# Fitting a nanobody to the helical face of RuvC

A binder for this site on RuvC, the bacterial endonuclease that resolves crossover junctions in DNA, faces a problem of mixed chemistry. Greasy helical side chains lie beside glycine-containing loops and charged groups, so covering the hydrocarbon risks stripping water from polar neighbours. The structures and binding effects described here were computed, and however reasonable they seem, none was measured.

Target sequence: MTAPAELVLGIDPGTARTGYGLVQHTASGGLRMVAYGVIETEAGQPMGERLLRLESELEALLAEHRPAGAGVERLYFDRNVSSALTVGQARGVVLLMLARHAIPMTEYTPREVKQAVVGYGGADKKQMQAMVRLLLEMDHEPRPDDAADALAIAICHAHASRTRQRLQEAG

Starting nanobody: QVQLQESGGGLVQPGGSLRLSCAASGSILRIFSIGWYRQPPGKQREWVATIAVSGNTLYADSVKGRFAISRDNAKNTVYLQMNDLKPEDTAVYYCNAPLFKGGSWGQGTQVTVSS

The predicted pose of the binder on its target:
């Protein structure tokens, strides 16, 4: 029995900028990038309008690609409290949309993603971006940073999905 | 389940060379990238080099040009060739497949560079 869809989504939520990355397993066992980018909203717009923009763009993304699963960055409270609140609002929209599309999701901390992608929880941004480029066989390091972070989350999640598939086939 | 075993460490003079081996069981090398890491005395473990499933490689700045990571699929082994060794390369060296969720760190292999 072959696994279902191998396309996975990584999301780095934020009100002003939400990063997304889509990766897919290849037949040779590696990964390839399918799409990535940033959903942006305008600072100064009412929050409800910004969240509606996020919802609209995310709906288009999910309807087009129909990923089999998603990795989402978990809110980590040793950051600025006002930033945590704003990220929480964007994260709520992301979780709602994934649920509406019946897309299972797993949460990851930044340290967990760094440990999974580089093997080093203290990896800096340059190391992370270089490793994302290496693992996805990209011509250039992904930009902007939010999109690169989302691709890293997607890589992390894609291998978790692959491990479950391997265990099911062995069972 | 799947294990990675490090070997090949030892005592070497500055400027010398060593080759470390990371023997794998199962199909881990065909599925996951393999990295080498090191923990110098009193310091945190740090990344050294990675070889992807594709065969492409990436190195930390501190070892670039001196170390070479490679893979031998027939022997199910990843190697770290270390040349022009310096005292700051003294550490316990580990190999790991960080994207394999069920994996754990091994005991490592000690490399000591002293005059």
């Amino acid at each position: 029995m072959t696994a279902p869809a191998e396309l996975v989504l990584g999301i780095d939520p934020g009100t002003a900028r939400t990063g997304y990355g889509l990766v897919q397993h290849t037949a040779s066992g590696g990964l390839r990038m399918v799409a990535y980018g940033v959903i942006e909203t305008e600072a100064g717009q009412p929050m409800g309008e910004r969240l509606l923009r996020l919802e609209s763009e995310l709906e288009a993304l999910l309807a087009e690609h129909r990923p089999a699963g998603a990795g989402v960055e978990r809110l980590y409270f040793d950051r600025n409290v006002s930033s945590a609140l704003t990220v929480g609002q964007a994260r709520g929209v992301v979780l709602l949309m994934l649920a509406r599309h019946a897309i299972p999701m797993t949460e990851y901390t930044p340290r967990e993603v760094k440990q999974a992608v580089v093997g080093y929880g203290g990896a800096d941004k340059k190391q992370m971006q270089a490793m994302v480029r290496l693992l996805l066989e990209m011509d250039h390091e992904p930009r902007p940073d939010d999109a690169a972070d989302a691709l890293a989350i997607a890589i992390c999640h894609a291998h978790a999905s692959r491990t479950r598939q391997r265990l099911q086939e062995a069972g | 389940q799947v294990q990675l075993q490090e070997s090949g460490g030892g005592l070497v003079q500055p400027g010398g060379s060593l080759r470390l081996s990371c023997a794998a069981s199962g199909s881990i090398l065909r599925i996951f990238s393999i990295g080498w890491y090191r923990q110098p005395p009193g310091k945190q473990r740090e990344w050294v080099a990675t070889i992807a499933v594709s065969g492409n490689t990436l190195y930390a700045d501190s070892v670039k040009g001196r170390f070479a990571i490679s893979r031998d699929n027939a022997k199910n082994t990843v190697y770290l060739q270390m040349n022009d060794l310096k005292p700051e390369d003294t550490a316990v060296y580990y190999c790991n497949a960080p994207l394999f969720k069920g994996g754990s760190w091994g005991q490592g292999t000690q490399v000591t560079v002293s005059s």

Numbering runs sequentially along each chain, without an antibody scheme. Initially, the binder's framework residues Tyr37 and Trp47 met the target's Val118–Tyr120 stretch, CDR2 covered Met131 and Leu134, and CDR3 reached Ala116, Gly119 and His159. At each step, a script made substitutions in the template, the best design so far, and the result was compared with that template.

## CDR3 beside the target's His159

The first step was T57V + L99F. The binder's Thr57, in CDR2, had only grazed the target's Leu134, while Leu99, in CDR3, packed against Ala116 and His159. By the model, the variant was less likely to bind and was dropped. Val57 stayed marginal, and Phe99 added contacts with Val117 and Leu135. Touching more of the target was not enough, though either substitution could have caused the decline.

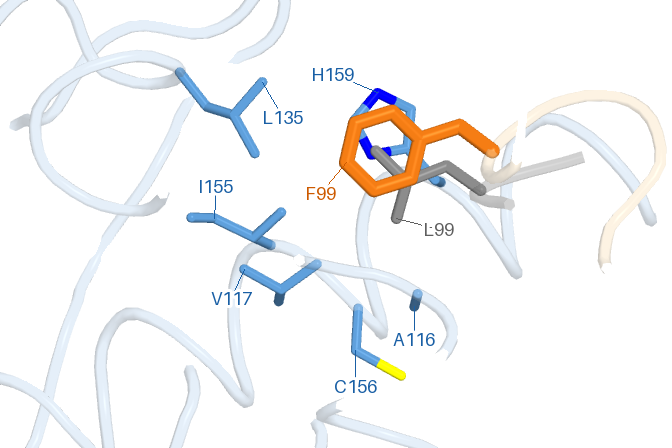
L99F near the target's Ala116, Val117, Leu135 and His159, with the old side chain gray, the new one orange and target residues blue. Throughout, dashed lines are the polar contacts of just the one model drawn; the text goes by what most predictions agree on, which may be fewer bonds.

Next, L99N alone replaced the leucine lying against Ala116 and His159. Binding became less likely in the model, so Leu99 stayed. Asn99 hydrogen-bonded to His159 but no longer packed on Ala116, while the binder's Leu58 reached Leu134 and Phe100 reached Thr163 and Leu167. In this setting, the polar contact perhaps failed to repay the lost hydrophobic packing.

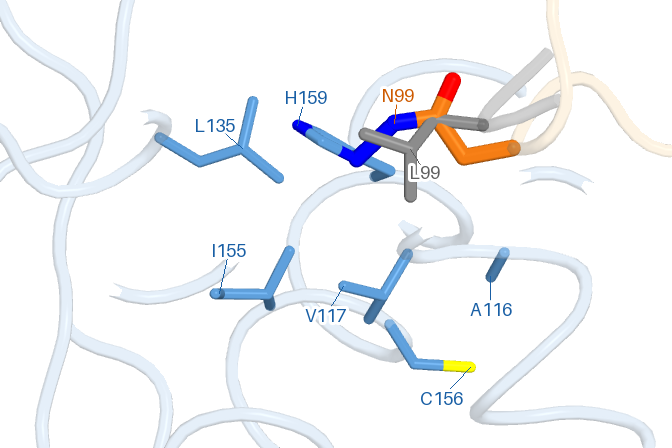
L99N beside the target's Ala116 and His159.

L58I + L99Y changed the same leucine together with CDR2's Leu58, which rested on the target's Ala130 and Met131. The model judged this pair far less likely to bind, and it was discarded. No reliable binding arrangement emerged, leaving no contacts to show whether the branched isoleucine or the bulky tyrosine was responsible.

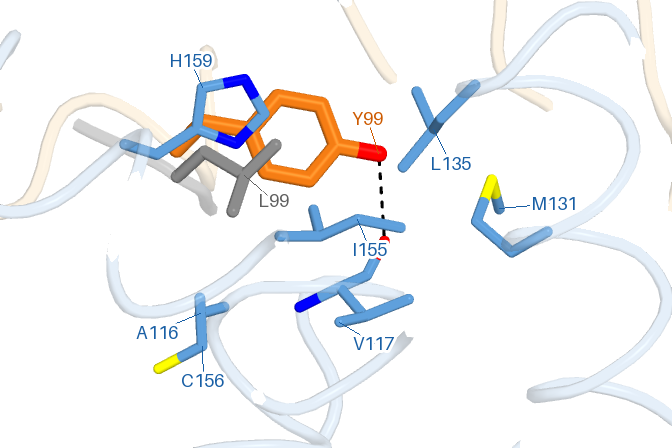
L99Y with the target's Ala116, Val117, Leu135 and His159.

## CDR1 and the hydrophobic centre

In F32E + P98L, the binder's CDR1 residue Phe32 had barely reached the target's His159, and CDR3's Pro98 had sat against Gly119. This design was more likely to bind, by the model, and became the template. Glu32 formed a salt bridge with Arg166. Leu98 packed on Val117, Val118 and Leu135, and its backbone hydrogen-bonded to His159; in CDR2, Val53 gained contact with Gly30. Both charge pairing and hydrophobic burial were plausible explanations.

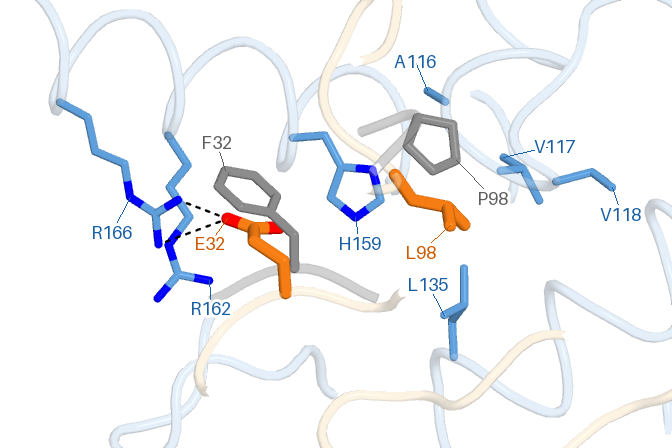
P98L and F32E among the target's Val117, Val118, Leu135, His159 and Arg166.

E32F then reverted the glutamate that paired with the target's Arg166. The predicted likelihood of binding hardly moved, and the template kept Glu32. Phe32 lay against Thr163, and the binder's Val2 touched Leu167. The salt bridge thus seemed replaceable, perhaps because water competes well for exposed charges.

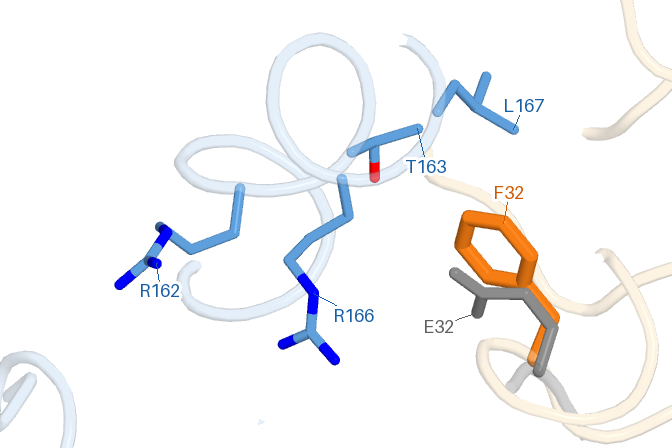
E32F near the target's Thr163 and Arg166.

I31L + T50L altered Ile31 in CDR1, which leaned on the target's Arg166, and Thr50 in CDR2, which touched Met131 and Leu134. The model rated the result less likely to bind, and neither substitution was kept. Leu31 made no lasting contact, and Leu50 held only Met131. Both original residues branch close to the backbone, a shape that may have fitted better, but their effects could not be separated.

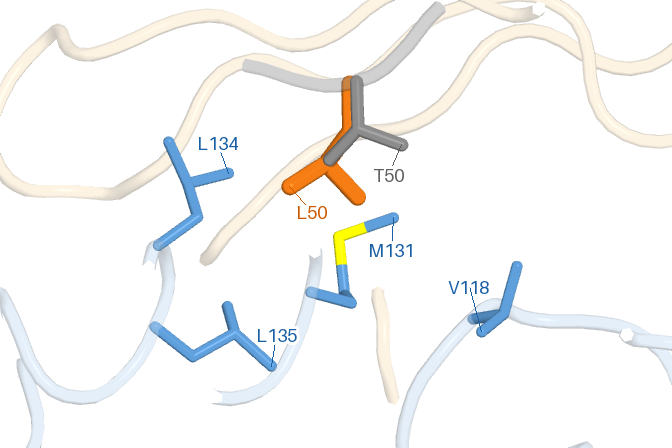
T50L beside the target's Met131 and Leu134.

L98P reverted the leucine that packed on the target's Val117, Val118 and Leu135 and bonded through its backbone to His159. With proline back, the design was less likely to bind in the model, so Leu98 remained. Pro98 touched only Gly119; its ring has a short reach and leaves no backbone NH to donate. Together, the two reversions pointed to Leu98 as the main source of the earlier gain.

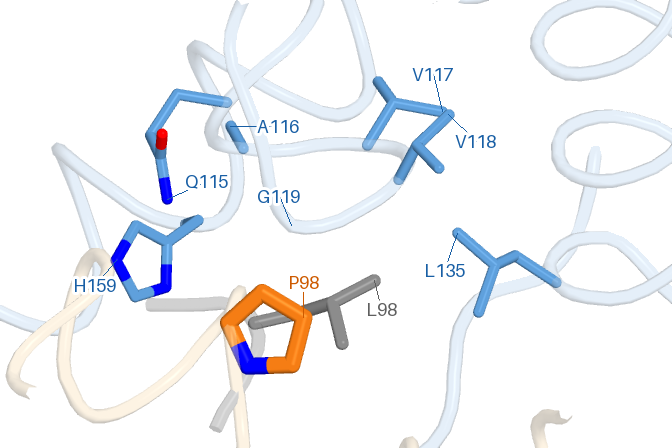
L98P with the target's Val117, Val118, Gly119, Leu135 and His159.

## CDR2 along Leu134 and the neighbouring loops

V53N put an amide in place of the binder's Val53, which lay on the target's Gly29 and Gly30. By the model, binding was about as likely as before, and Val53 was retained. Asn53 only skimmed Ser28, Gly29 and Gly30, while Glu32 gained a salt bridge with Arg162. The valine's packing may have been worth little, or the new charge pair may have offset its loss.

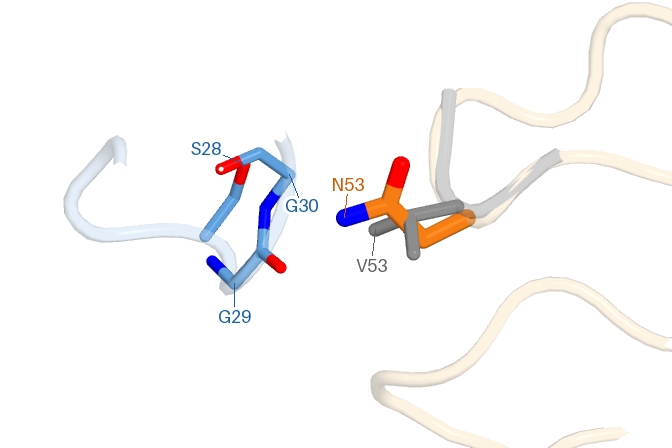
V53N beside the target's Ser28, Gly29 and Gly30.

S54K + L98M replaced Ser54, which touched the target's Glu137, and Leu98, seated on Val117, Val118 and Leu135. The variant was much less likely to bind, according to the model, and was set aside. Lys54 did form a salt bridge with Glu137. Met98 kept the backbone bond to His159 but traded Leu135 for Met131, and Val53 lost Gly30. Restraining two flexible side chains may have been costly, although the contacts did not account for so large a fall.

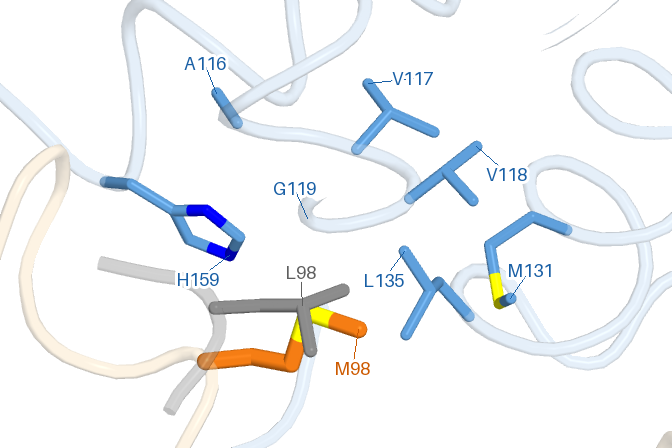
L98M near the target's Val117, Val118, Met131 and Leu135.

N56V changed a CDR2 asparagine that scarcely touched the target's Leu134. The modelled chance of binding fell sharply, so Asn56 stayed. Val56 packed on Leu134, but Val53 lost Gly30 and Leu98 lost Val118. Asparagine can adopt backbone shapes that valine resists, so it may have been supporting the loop despite making little contact itself.

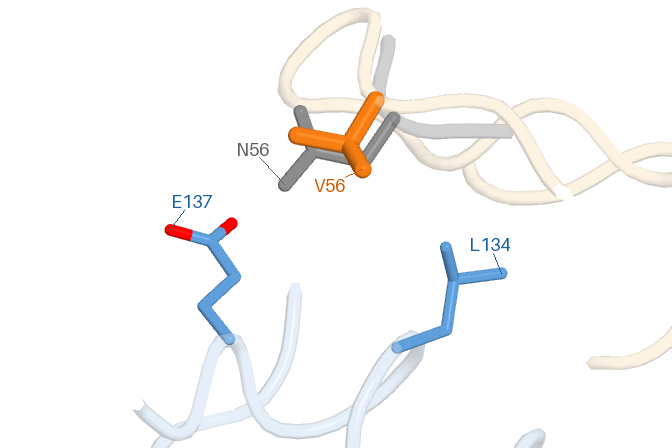
N56V beside the target's Leu134 and Glu137.

T50S + V53I trimmed Thr50, which lay on the target's Met131 and Leu134, and enlarged Val53, next to Gly29 and Gly30. In the model this combination was far less likely to bind, and the template stood. The complex could not be placed with confidence. Lost methyl packing at position 50 or crowding at position 53 were possible causes, neither tested alone.

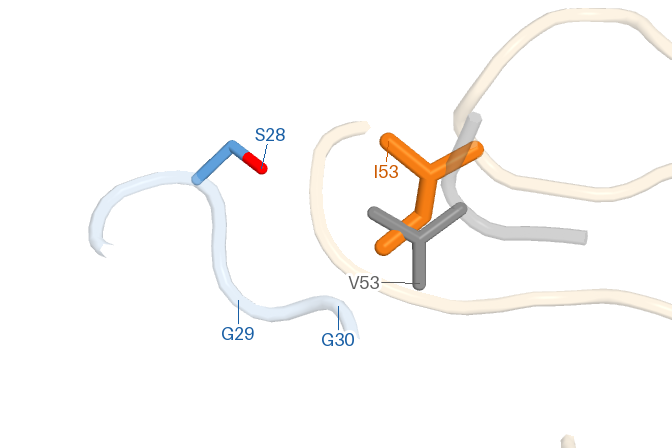
V53I with the target's Ser28, Gly29 and Gly30.

N56W + G102R added bulk at two lightly engaged positions, Asn56 near the target's Leu134 and CDR3's Gly102 near Gln115. Binding was far less likely by the model, and both substitutions were rejected. Again there was no dependable structure to inspect. As with valine, replacing Asn56 may have disturbed CDR2, but the loss of a flexible glycine could also have mattered.

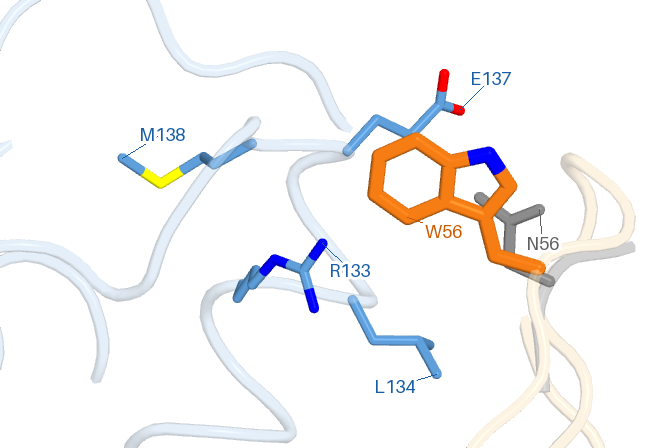
N56W near the target's Arg133, Leu134, Glu137 and Met138.

## CDR3 and its neighbouring loops

L99Q revisited the binder's Leu99, which in this template merely brushed the target's Ala116, Thr163 and Arg166. The model found binding neither more nor less likely, and the template was unchanged. Gln99 made only faint contact with Thr163 and Arg166. With Leu98 occupying the hydrophobic patch, position 99 apparently had little packing left to lose.

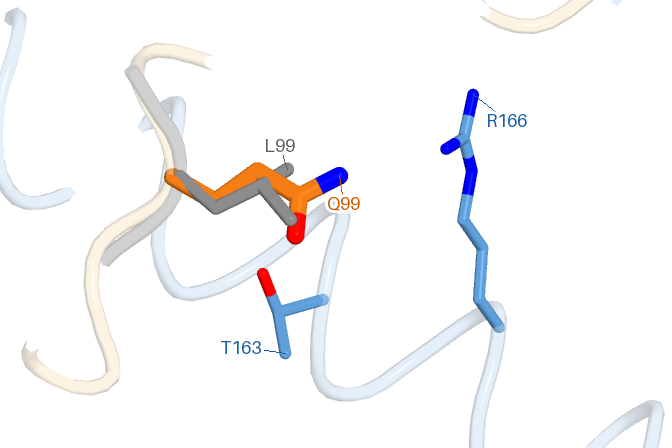
L99Q beside the target's Thr163 and Arg166.

A52I + L99N paired a change at that loosely engaged leucine with one at CDR2's Ala52, which touched the target's Leu134. The design was more likely to bind in the model and took over as the template. Ile52 spanned Leu134 and Glu137, while Asn99 only grazed Ala116, His159 and Thr163. Ser54 exchanged packing on Glu137 for a hydrogen bond, Glu32 left Arg166 to hydrogen-bond with His159, and Val53 lost Gly30. Fuller CDR2 packing was a plausible reason, though Ile52 was never tested alone. Asn99, unfavourable in the starting design, was at least tolerated here.

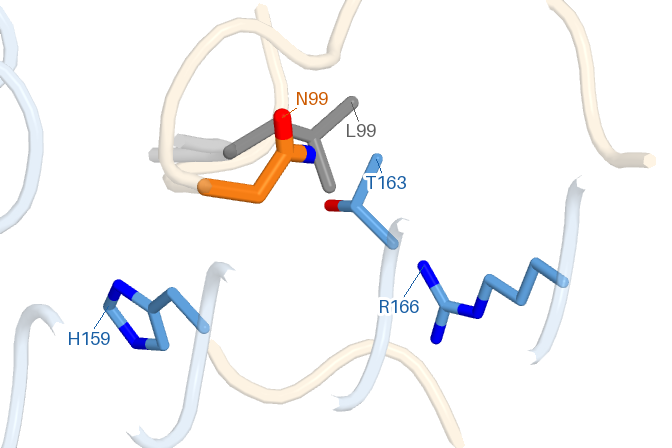
L99N near the target's His159, Thr163 and Arg166.

E32Y + F100G replaced Glu32, then touching the target's Leu31 and bonded to His159, and CDR3's Phe100, which packed on His159 and Ala160. The computed likelihood of binding was essentially level, and the pair was not adopted. Tyr32 hydrogen-bonded to Thr163, and Gly100 retained only slight contact. The binder's Ile31 gained packing on Arg162 and Arg166, and Tyr37 on Tyr120, possibly compensating for the missing ring.

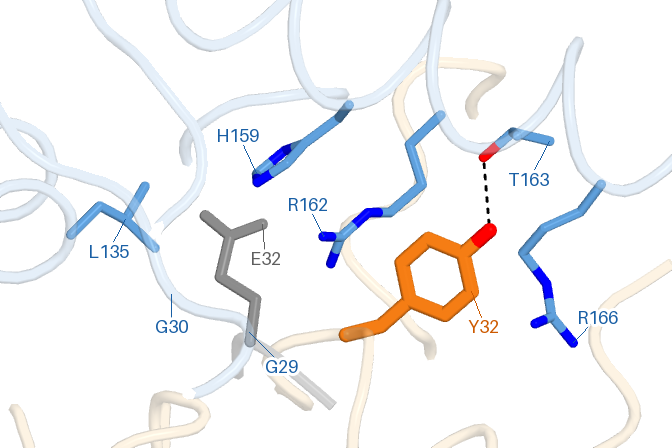
E32Y with the target's His159, Arg162, Thr163 and Arg166.

L98P was then tried in this template, where Leu98 packed only on the target's Val118. By the model, the variant was more likely to bind, and it became the new template. Pro98 rested on Ala116 and Gly119. Once Ile52 and Asn99 were present, leucine had lost much of its earlier packing, so proline's ability to stiffen the loop may have counted for more. The same substitution had opposite effects in two backgrounds.

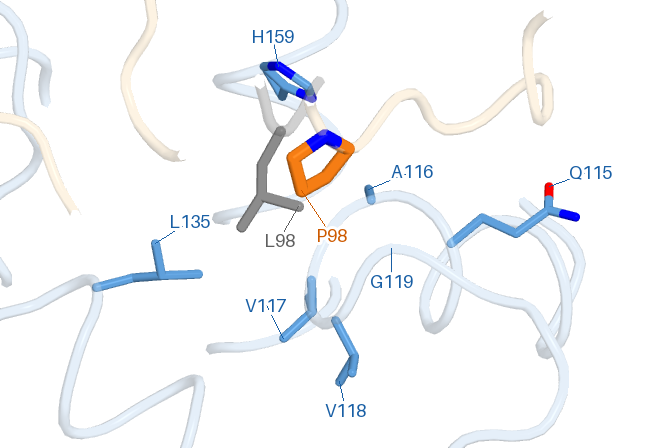
L98P beside the target's Ala116, Val118 and Gly119.

R30W + E32M removed two charges from CDR1. The binder's Arg30 had formed a salt bridge with the target's Glu169 and a backbone hydrogen bond to Arg166, while Glu32 packed on Leu31 and Leu135. The model considered binding about equally likely, so the template was kept. Trp30 lay against Arg166, and Met32 against Leu31 and His159. Nonpolar packing seemed able to stand in for the polar contacts.

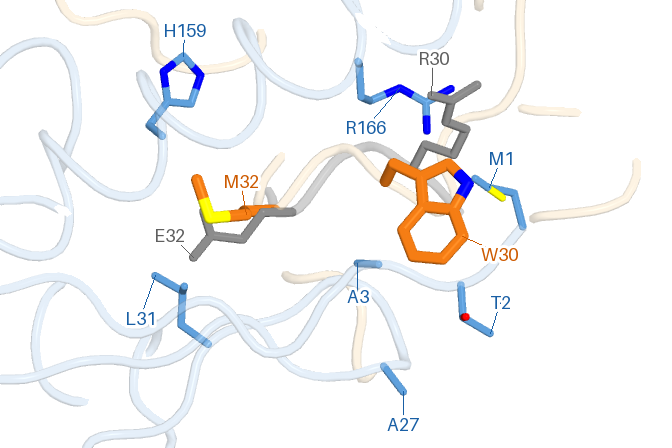
E32M and R30W near the target's Leu31, His159 and Arg166.

## The assembled interface

The best design carried F32E + A52I + L99N, with position 98 back to proline. By the model, it was far more likely to bind than the starting nanobody, and its interface was predicted with confidence.

Final nanobody: QVQLQESGGGLVQPGGSLRLSCAASGSILRIESIGWYRQPPGKQREWVATIIVSGNTLYADSVKGRFAISRDNAKNTVYLQMNDLKPEDTAVYYCNAPNFKGGSWGQGTQVTVSS

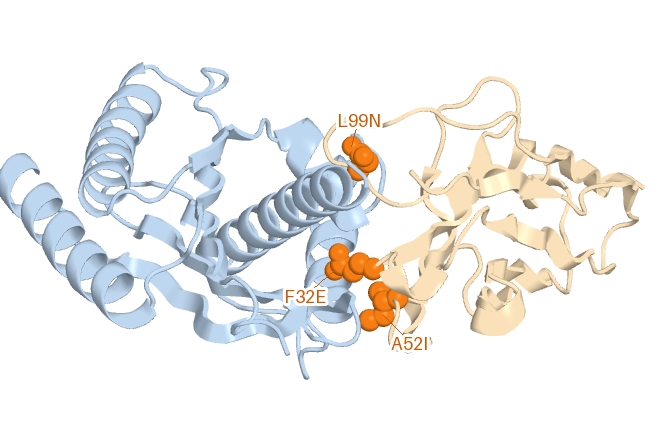
The whole final complex, with the target pale blue, the binder pale orange and side chains that differ from the start as orange spheres.

The predictions favoured a hydrophobic core with a polar border. In the binder's framework, aromatic Tyr37 and Trp47 covered the target's Val118–Tyr120 stretch, with Tyr37 bonding to the Val118 backbone. In CDR2, compact, branched side chains at Thr50, Ile52 and Leu58 covered Ala130, Met131 and Leu134. Small polar Ser54 and Asn56 hydrogen-bonded to Glu137, and framework Asp61 paired with Lys126.

In CDR3, the predictions favoured leucine at position 98 alongside Ala52 and Leu99, but proline alongside Ile52 and Asn99. Phe100 packed on the target's Tyr108, Glu112, Cys156 and Ala160, and the Gly102 backbone bonded to Gln115. CDR1 positions 30 and 32 appeared to accept either charged or nonpolar side chains.

The clearest predicted thing to avoid was replacing Asn56 with a hydrophobic residue. Changing Thr50 or putting an aromatic ring at position 99 also accompanied losses, though only in paired substitutions. An extra contact or salt bridge was no guarantee of better predicted binding, and each side chain had to suit the loop around it.